Reading a nanobody interface on a muconolactone isomerase domain

The surface this nanobody covers belongs to a bacterial muconolactone isomerase domain-containing protein. It takes in the end of a helix, the loop and strand that follow, and a neighboring acidic stretch near the target's amino terminus.

Target sequence: MALFAVLATQAPAAGEREVFLRRLPEGFAYTKELVDKGVIRHSWIRVGASGGLNIYDVDSHEELLSVLYSNPVSPHLRFEVIPLAEPESFDPAAYLSKWNAKTRNDSVGEAAHVH

Starting nanobody: EVQLVESGGGLVQPGRSLTLSCAASGFTVRRLRMGWYRQAPGKQRELVAAIVDEKIEYADSVKGRFTISRDNAKNSIYLQMNSLRPEDTALYYCAAKTLSRNSKYYWGQGTQVTVSS

Predicted complex (target, then binder):
Amino acid sequence: MALFAVLATQAPAAGEREVFLRRLPEGFAYTKELVDKGVIRHSWIRVGASGGLNIYDVDSHEELLSVLYSNPVSPHLRFEVIPLAEPESFDPAAYLSKWNAKTRNDSVGEAAHVH
Amino acid sequence: EVQLVESGGGLVQPGRSLTLSCAASGFTVRRLRMGWYRQAPGKQRELVAAIVDEKIEYADSVKGRFTISRDNAKNSIYLQMNSLRPEDTALYYCAAKTLSRNSKYYWGQGTQVTVSS
Repeated sequence: MALFAVLATQAPAAGEREVFLRRLPEGFAYTKELVDKGVIRHSWIRVGASGGLNIYDVDSHEELLSVLYSNPVSPHLRFEVIPLAEPESFDPAAYLSKWNAKTRNDSVGEAAHVH
Repeated sequence: EVQLVESGGGLVQPGRSLTLSCAASGFTVRRLRMGWYRQAPGKQRELVAAIVDEKIEYADSVKGRFTISRDNAKNSIYLQMNSLRPEDTALYYCAAKTLSRNSKYYWGQGTQVTVSS
């Protein structure tokens, strides 16, 4: 299981805006289907941009690729993909402990510290 | 079409064990909050156990006796019920929902568990 935030931006080529707008209801229906199946966990319209933000729950990059480009309006969309991890995947105390051990054992390790 | 099918209920003596199964179709169980609920006659339906991602939740009354598990390959969840008591007698339902904010629960038909003293 892997989570991805995907920013979609409307970007129809010159002369393709009418085609895009005519197919846009199909794009929303596709997104709703993915939400109903749990492939999209959350879906939002971006207030400050022409597009959306969706959180995808997929098993691979290949699945994400297929899901994104099966959208009927995907030829008119630009995607930015942001891989996500759960906060529990990072333990600050364990990280600090490893940093302290490395710094104590490495005379030139002063640049290796937790940020 | 989404479908949840429970099985494994029955009549058992107190102190015995029973395993419930729920097979899902139309959904991928890994992507869902899935769980077991139960309803005794005249009582409200209550949560027994739930699993979402890698997190598990139990009702206090069943902790240490019941174990929920998920098998993604069989697209199923299970409830292992040990040390059964007469008060565990109920109709047990498999339930599932997506994690979207407006999601609704889907319910199975239920499987009866009767613990006879």

At the start, the binder's CDR1 loop meets target M1, K37 to V39 and the acidic D57, D59 and E63. CDR2 reaches target M1 and R41, and CDR3 touches target G38 and R41. Every structure and every verdict on binding here comes from computation, with no experiment behind it. Each trial edits the working design, the best nanobody so far, and is compared with it. Numbering runs sequentially along each chain, without an antibody scheme.

1. Problem: Binder F27 rests on target K37, while binder R30 touches target M1 and forms salt bridges with D57 and D59. What do F27K and R30Y do? Solution: The calculation strongly disfavors them and finds no reliable pose. Tyrosine cannot replace the salt bridges, and the new lysine may repel target K37.

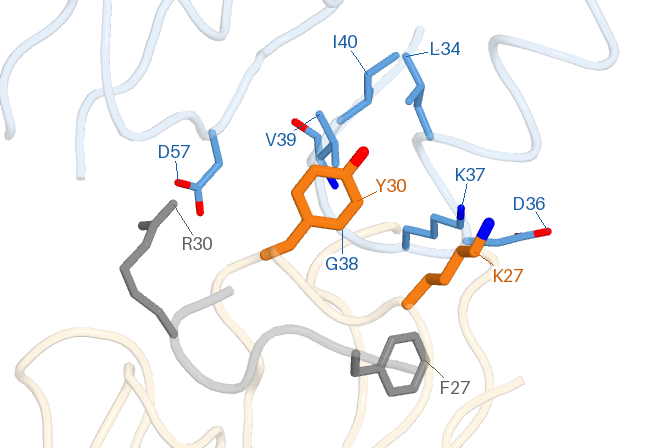
R30Y and F27K are overlaid on the earlier pose near target K37 and D57, with old side chains gray, new ones orange and target residues blue. Dashes in these pictures mark polar contacts in a single prediction; only those that persist from model to model count as bonds in the text.

2. Problem: In CDR3, T98 lies against target G38 and L99 against target R41. How do T98P and L99Q fare? Solution: They are favored and enter the working design. P98 now meets target D36, Q99 keeps the R41 contact, and binder S100 gains a backbone-to-backbone hydrogen bond with target R41. Binder D53 also no longer sits near the like charges of target D57 and E86. Proline may shape the loop for backbone pairing, though neither edit is tested alone.

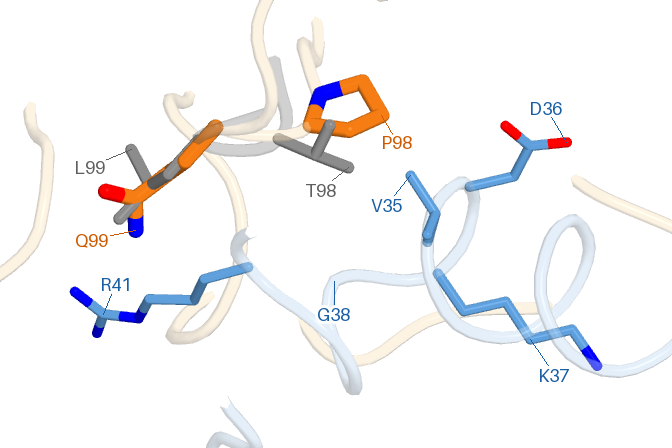
T98P and L99Q appear beside target D36, G38 and R41.

3. Problem: Binder G26 grazes target K37, and binder R30 pairs with target D57 and D59 while lying near the positive R41. What follows from G26Q and R30L? Solution: The variant is strongly disfavored, with no dependable placement. Losing two salt bridges probably outweighs any relief from repulsion, and replacing glycine may also strain CDR1.

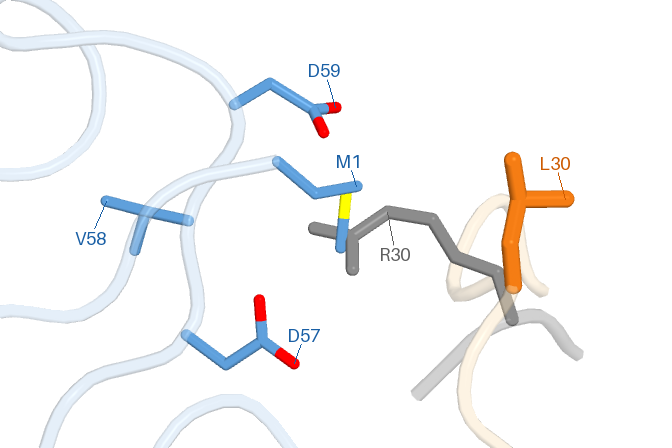
R30L is shown with target M1, D57 and D59.

4. Problem: Binder R30 and R31 engage the target's acidic patch, binder D53 pairs with target R41, and P98 touches target D36. What happens with R30H, R31Y, D53F and P98L? Solution: This set is strongly disfavored by the calculation. No trustworthy complex emerges, plausibly because these largely neutral replacements remove every salt bridge across the interface.

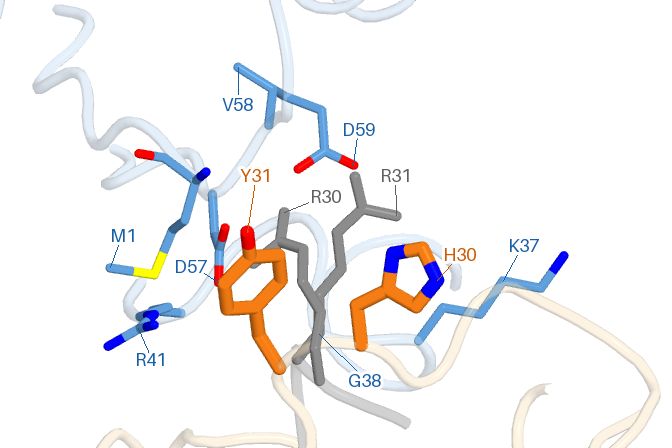
R31Y and R30H are laid onto the earlier pose near target M1, D57 and D59.

5. Problem: Binder L32 skims target D36 to G38, and K97 has no lasting contact. Binder Q99 leans on target R41, whose backbone pairs with S100. How do L32F, K97R, Q99P and S100N compare? Solution: They are disfavored. F32 meets target K37, P99 target R41 and N100 target V35, but the backbone bond disappears and binder D53 again approaches target D57 and E86. Proline at 99 may bend the loop away from its pairing geometry.

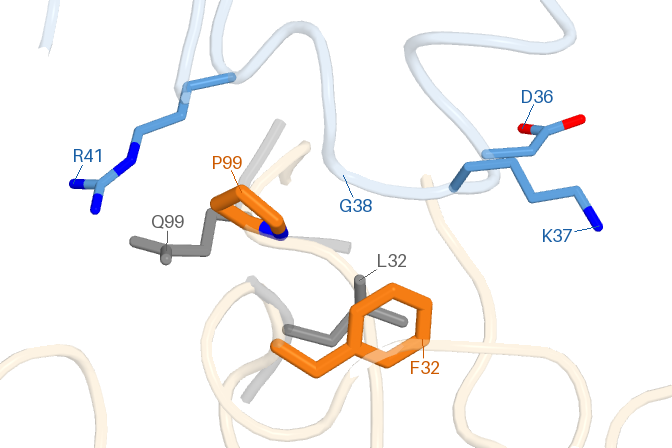
L32F and Q99P are drawn with target K37 and R41.

6. Problem: Binder R30 bridges to target D57 and D59, and L32 lightly touches target D36 to G38. What is the effect of R30K and L32E? Solution: The calculation strongly disfavors the pair and cannot place the binder with confidence. Lysine keeps the charge but lacks arginine's broad hydrogen-bonding group, while glutamate may be repelled by target D36. Either could be responsible.

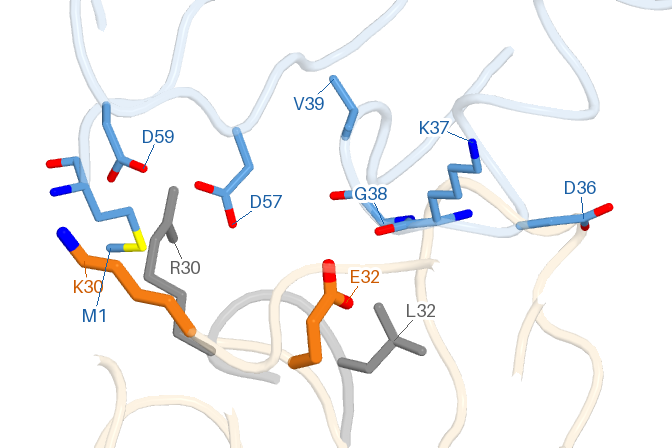
R30K and L32E are superimposed on the earlier pose beside target D36, D57 and D59.

7. Problem: Binder R31 lies on target G38 and V39, hydrogen-bonds to the D57 backbone and forms salt bridges with D59 and E63. Binder Q99 touches target R41. What about R31K with Q99Y? Solution: The result is strongly disfavored and its pose uncertain. Lysine probably cannot serve so many partners at once, although tyrosine's bulk may contribute.

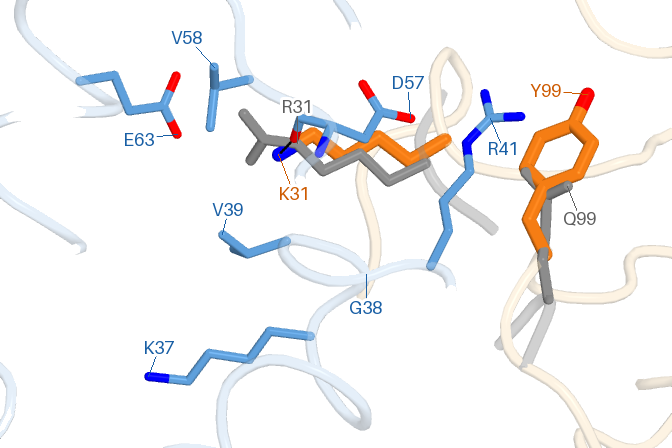
R31K and Q99Y appear with target V39, R41, D57 and E63.

8. Problem: Binder R33 has no steady partner, D53 and Q99 meet target R41, and P98 meets target D36. Where do R33D, D53N, P98G and Q99I lead? Solution: They are strongly disfavored, leaving no credible pose. Asparagine gives up the charge that attracts target R41, and glycine may loosen CDR3, but the four effects cannot be separated.

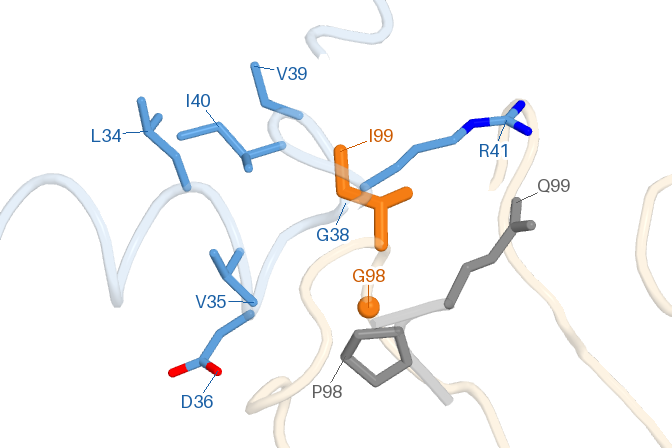
Q99I and P98G are overlaid on the earlier pose near target D36 and R41.

9. Problem: Binder R31 pairs with target D59 and E63, and the S100 backbone bonds to target R41. How are R31Q and S100D judged? Solution: The calculation strongly disfavors them, and no settled arrangement appears. Glutamine can donate hydrogen bonds but has no positive charge, a likely shortcoming beside two acids. The aspartate's share is unknown.

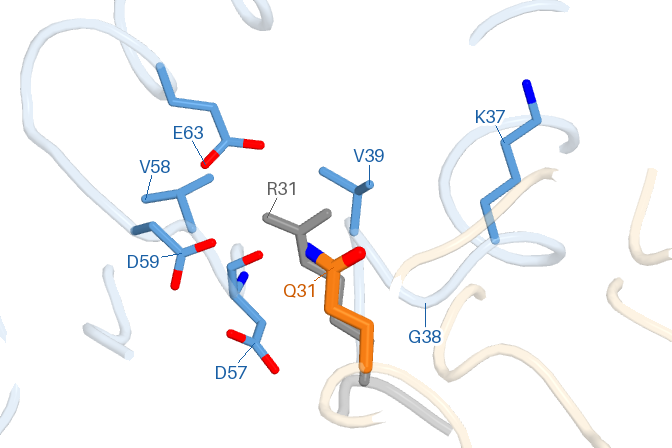
R31Q is laid onto the earlier pose by target D57, D59 and E63.

10. Problem: Besides their salt bridges, binder R30 touches target M1 and binder R31 touches target G38 and V39. What do R30F and R31L bring? Solution: This pair is strongly disfavored and yields no reliable complex. Only the two arginines change, which suggests that hydrophobic packing cannot stand in for their polar interactions.

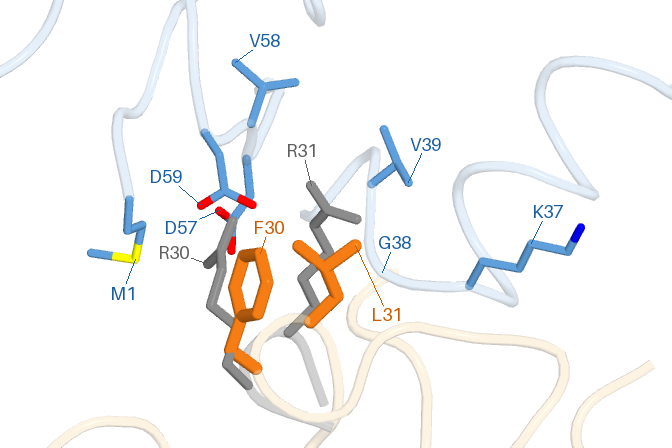
R31L and R30F are set on the earlier pose near target M1, V39 and D59.

11. Problem: Binder F27 now just brushes target K37, while R31 spans the target's loop and acidic patch. How do F27Y and R31V perform? Solution: They are strongly disfavored, with the binder's position unresolved. Tyrosine adds only a hydroxyl, so the likelier cause is valine, which has neither arginine's reach nor its charge.

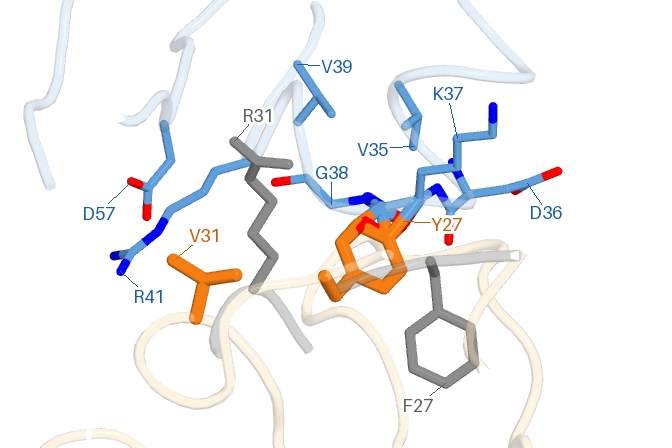
R31V and F27Y are shown with target K37, V39 and D57.

12. Problem: Binder L32 grazes target D36 to G38, D53 pairs with target R41, and P98 and Q99 rest on target D36 and R41, respectively. What comes of L32A, D53N, P98T and Q99L? Solution: The calculation strongly disfavors the set and offers no firm pose. The starting design accommodates T98 and L99, so suspicion falls mainly on the smaller side chain at 32 or the lost charge at 53.

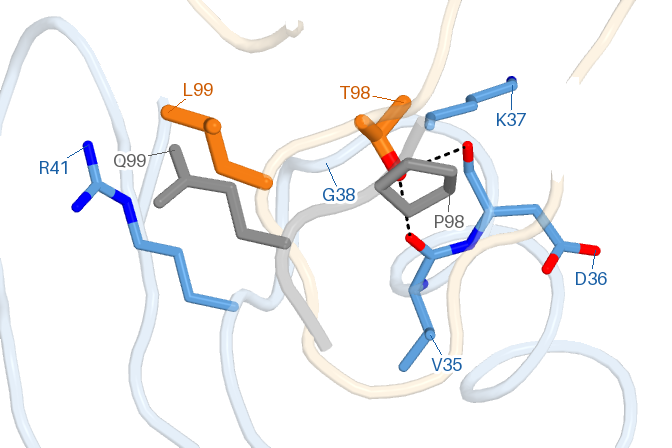
P98T and Q99L appear beside target D36, G38 and R41.

13. Problem: Binder L32 skims the target's helix end, Q99 touches target R41, and R33 and S103 lack stable contacts. What happens with L32F, R33I, Q99L and S103G? Solution: The combination is disfavored. F32 meets target K37, L99 stays on target R41, and G103 brushes target V35 and D36. Binder S100 now touches target V35 and R41, trading its backbone bond with R41 for a hydrogen bond to the V35 backbone. Binder D53 loses its salt bridge. The two lost links to target R41 may outweigh the gains.

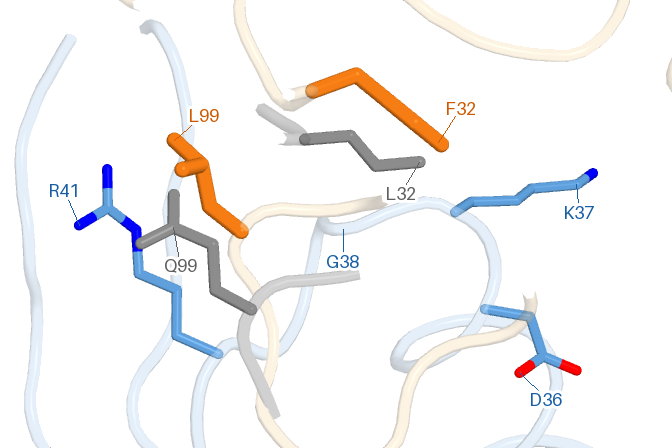
L32F and Q99L are drawn near target K37 and R41.

14. Problem: Binder T28, N102 and S103 make no persistent contact, and Q99 lies against target R41. How do T28L, Q99L, N102W and S103G fare? Solution: The calculation favors them, and all four join the working design. W102 settles against target T31, K32, V35 and S43, with a backbone hydrogen bond to K32. L99 keeps target R41, while L28 and G103 make only glancing contacts. Target D36 gains a hydrogen bond from the binder's K104 backbone and packing from Y106. Tryptophan's broad ring, spanning helix and strand, is the likeliest contributor, though no variant isolates it.

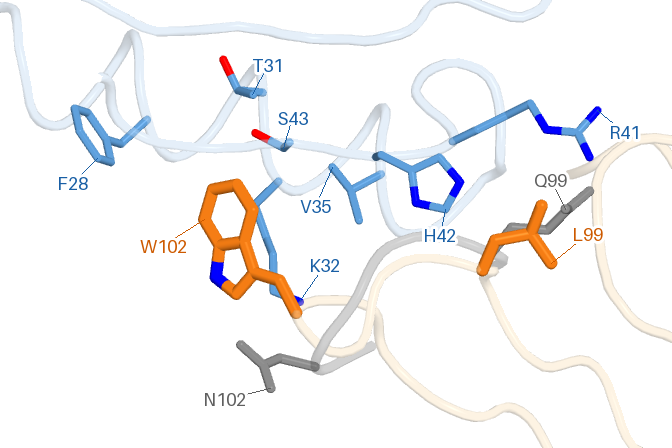
N102W and Q99L are shown with target T31, K32, V35, R41 and S43, with the old binder laid onto the new pose.

15. Problem: Binder R31 engages the target's acids, P98 touches target D36, L99 touches target R41, and G103 grazes the target's helix. What do R31I, P98W, L99Y and G103P do? Solution: They are strongly disfavored, and no convincing pose remains. Isoleucine cannot form salt bridges, while two large rings and a relocated proline may distort CDR3.

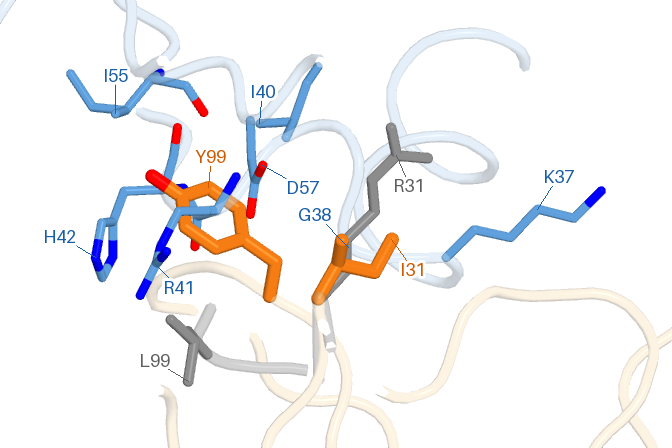
R31I and L99Y are overlaid on the earlier pose near target G38, R41 and D57.

16. Problem: Binder R31 pairs with target D59 and E63, and binder D53 with target R41. What results from R31S and D53I? Solution: Strongly disfavored by the calculation, this variant has no well-defined placement. The edits remove complementary charges from both CDR1 and CDR2, and the CDR3 contacts apparently cannot compensate.

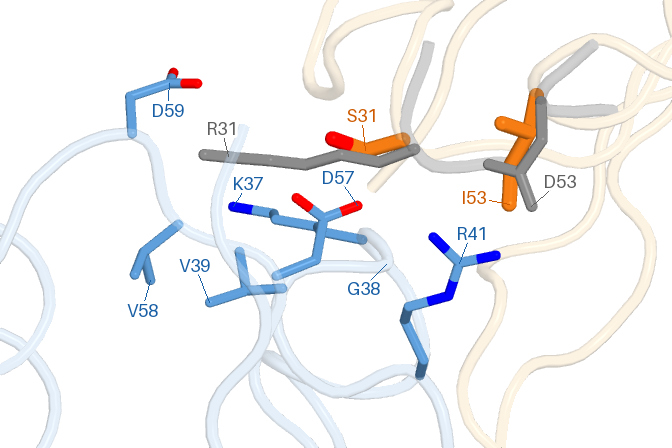
R31S and D53I are laid onto the earlier pose beside target R41, D57 and D59.

17. Problem: Binder Y105 has no regular target contact, and Y106 rests on target D36. How do Y105D and Y106W compare? Solution: Both are carried into the working design, as the calculation favors the pair. W106 keeps the packing and adds a hydrogen bond to the target D36 backbone, plausibly through its indole NH. Binder V2 gains contact with target K37, and binder L32 with target G38. D105 has no steady partner, so the contacts do not explain any part it plays.

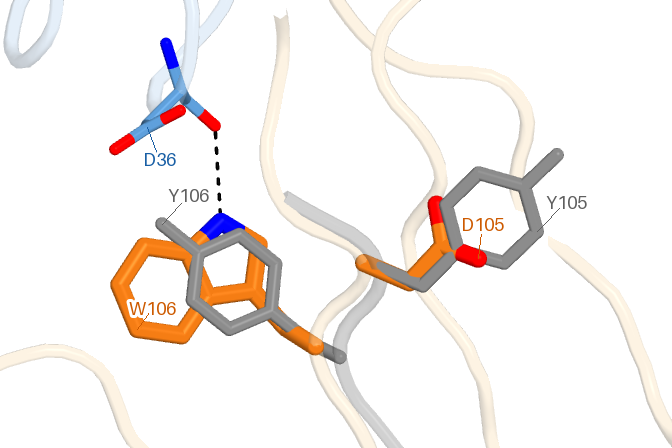
Y106W and Y105D appear with target D36.

18. Problem: Binder L32 lies on target K37 and G38, and W102 now covers target F28, T31, K32, V35 and S43. What follows from L32N and W102Y? Solution: The pair is strongly disfavored. N32 hydrogen-bonds to the target K37 backbone but gives up leucine's packing. Y102 reaches only target K32 and V35, and the backbone bond to K32 is gone. Reduced packing at both positions probably explains the drop.

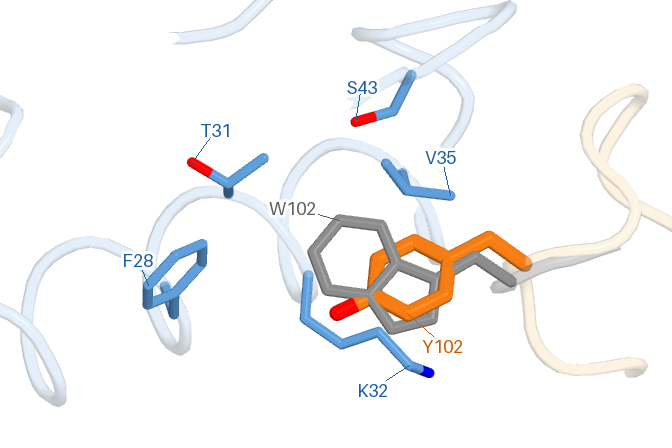
W102Y is shown with target F28, T31, K32, V35 and S43.

The best design overall is the working design from trial 17, which the calculation strongly favors over the start and places with confidence. It carries T28L, T98P, N102W, S103G, Y105D and Y106W, with position 99 back at leucine.

Final nanobody: EVQLVESGGGLVQPGRSLTLSCAASGFLVRRLRMGWYRQAPGKQRELVAAIVDEKIEYADSVKGRFTISRDNAKNSIYLQMNSLRPEDTALYYCAAKPLSRWGKDWWGQGTQVTVSS

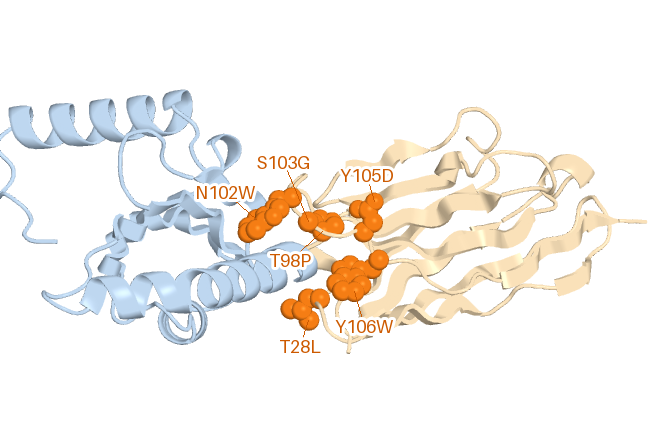
The whole final complex shows the target in pale blue and the binder in pale orange, with side chains that differ from the start as orange spheres.

The predictions favor a binder that matches this target's charges. Arginines at binder positions 30 and 31 face target D57, D59 and E63, and an aspartate at 53 faces target R41. Every variant that replaces one of them is strongly disfavored, even with lysine in place of arginine, although each also carries other edits. Nearby, hydrophobic binder residues V2, F27 and L32 gather around target K37.

In CDR3, the predictions favor proline at 98 against target D36, leucine or glutamine at 99 against target R41, and a loop shape that lets S100 pair with the R41 backbone. They also favor a broad tryptophan at 102 across the target's helix and strand, and another at 106 that joins the binder's K104 backbone at target D36. The changes to avoid are those that neutralize the charged positions, disturb the backbone pairing or shrink the packing at binder positions 32 and 102.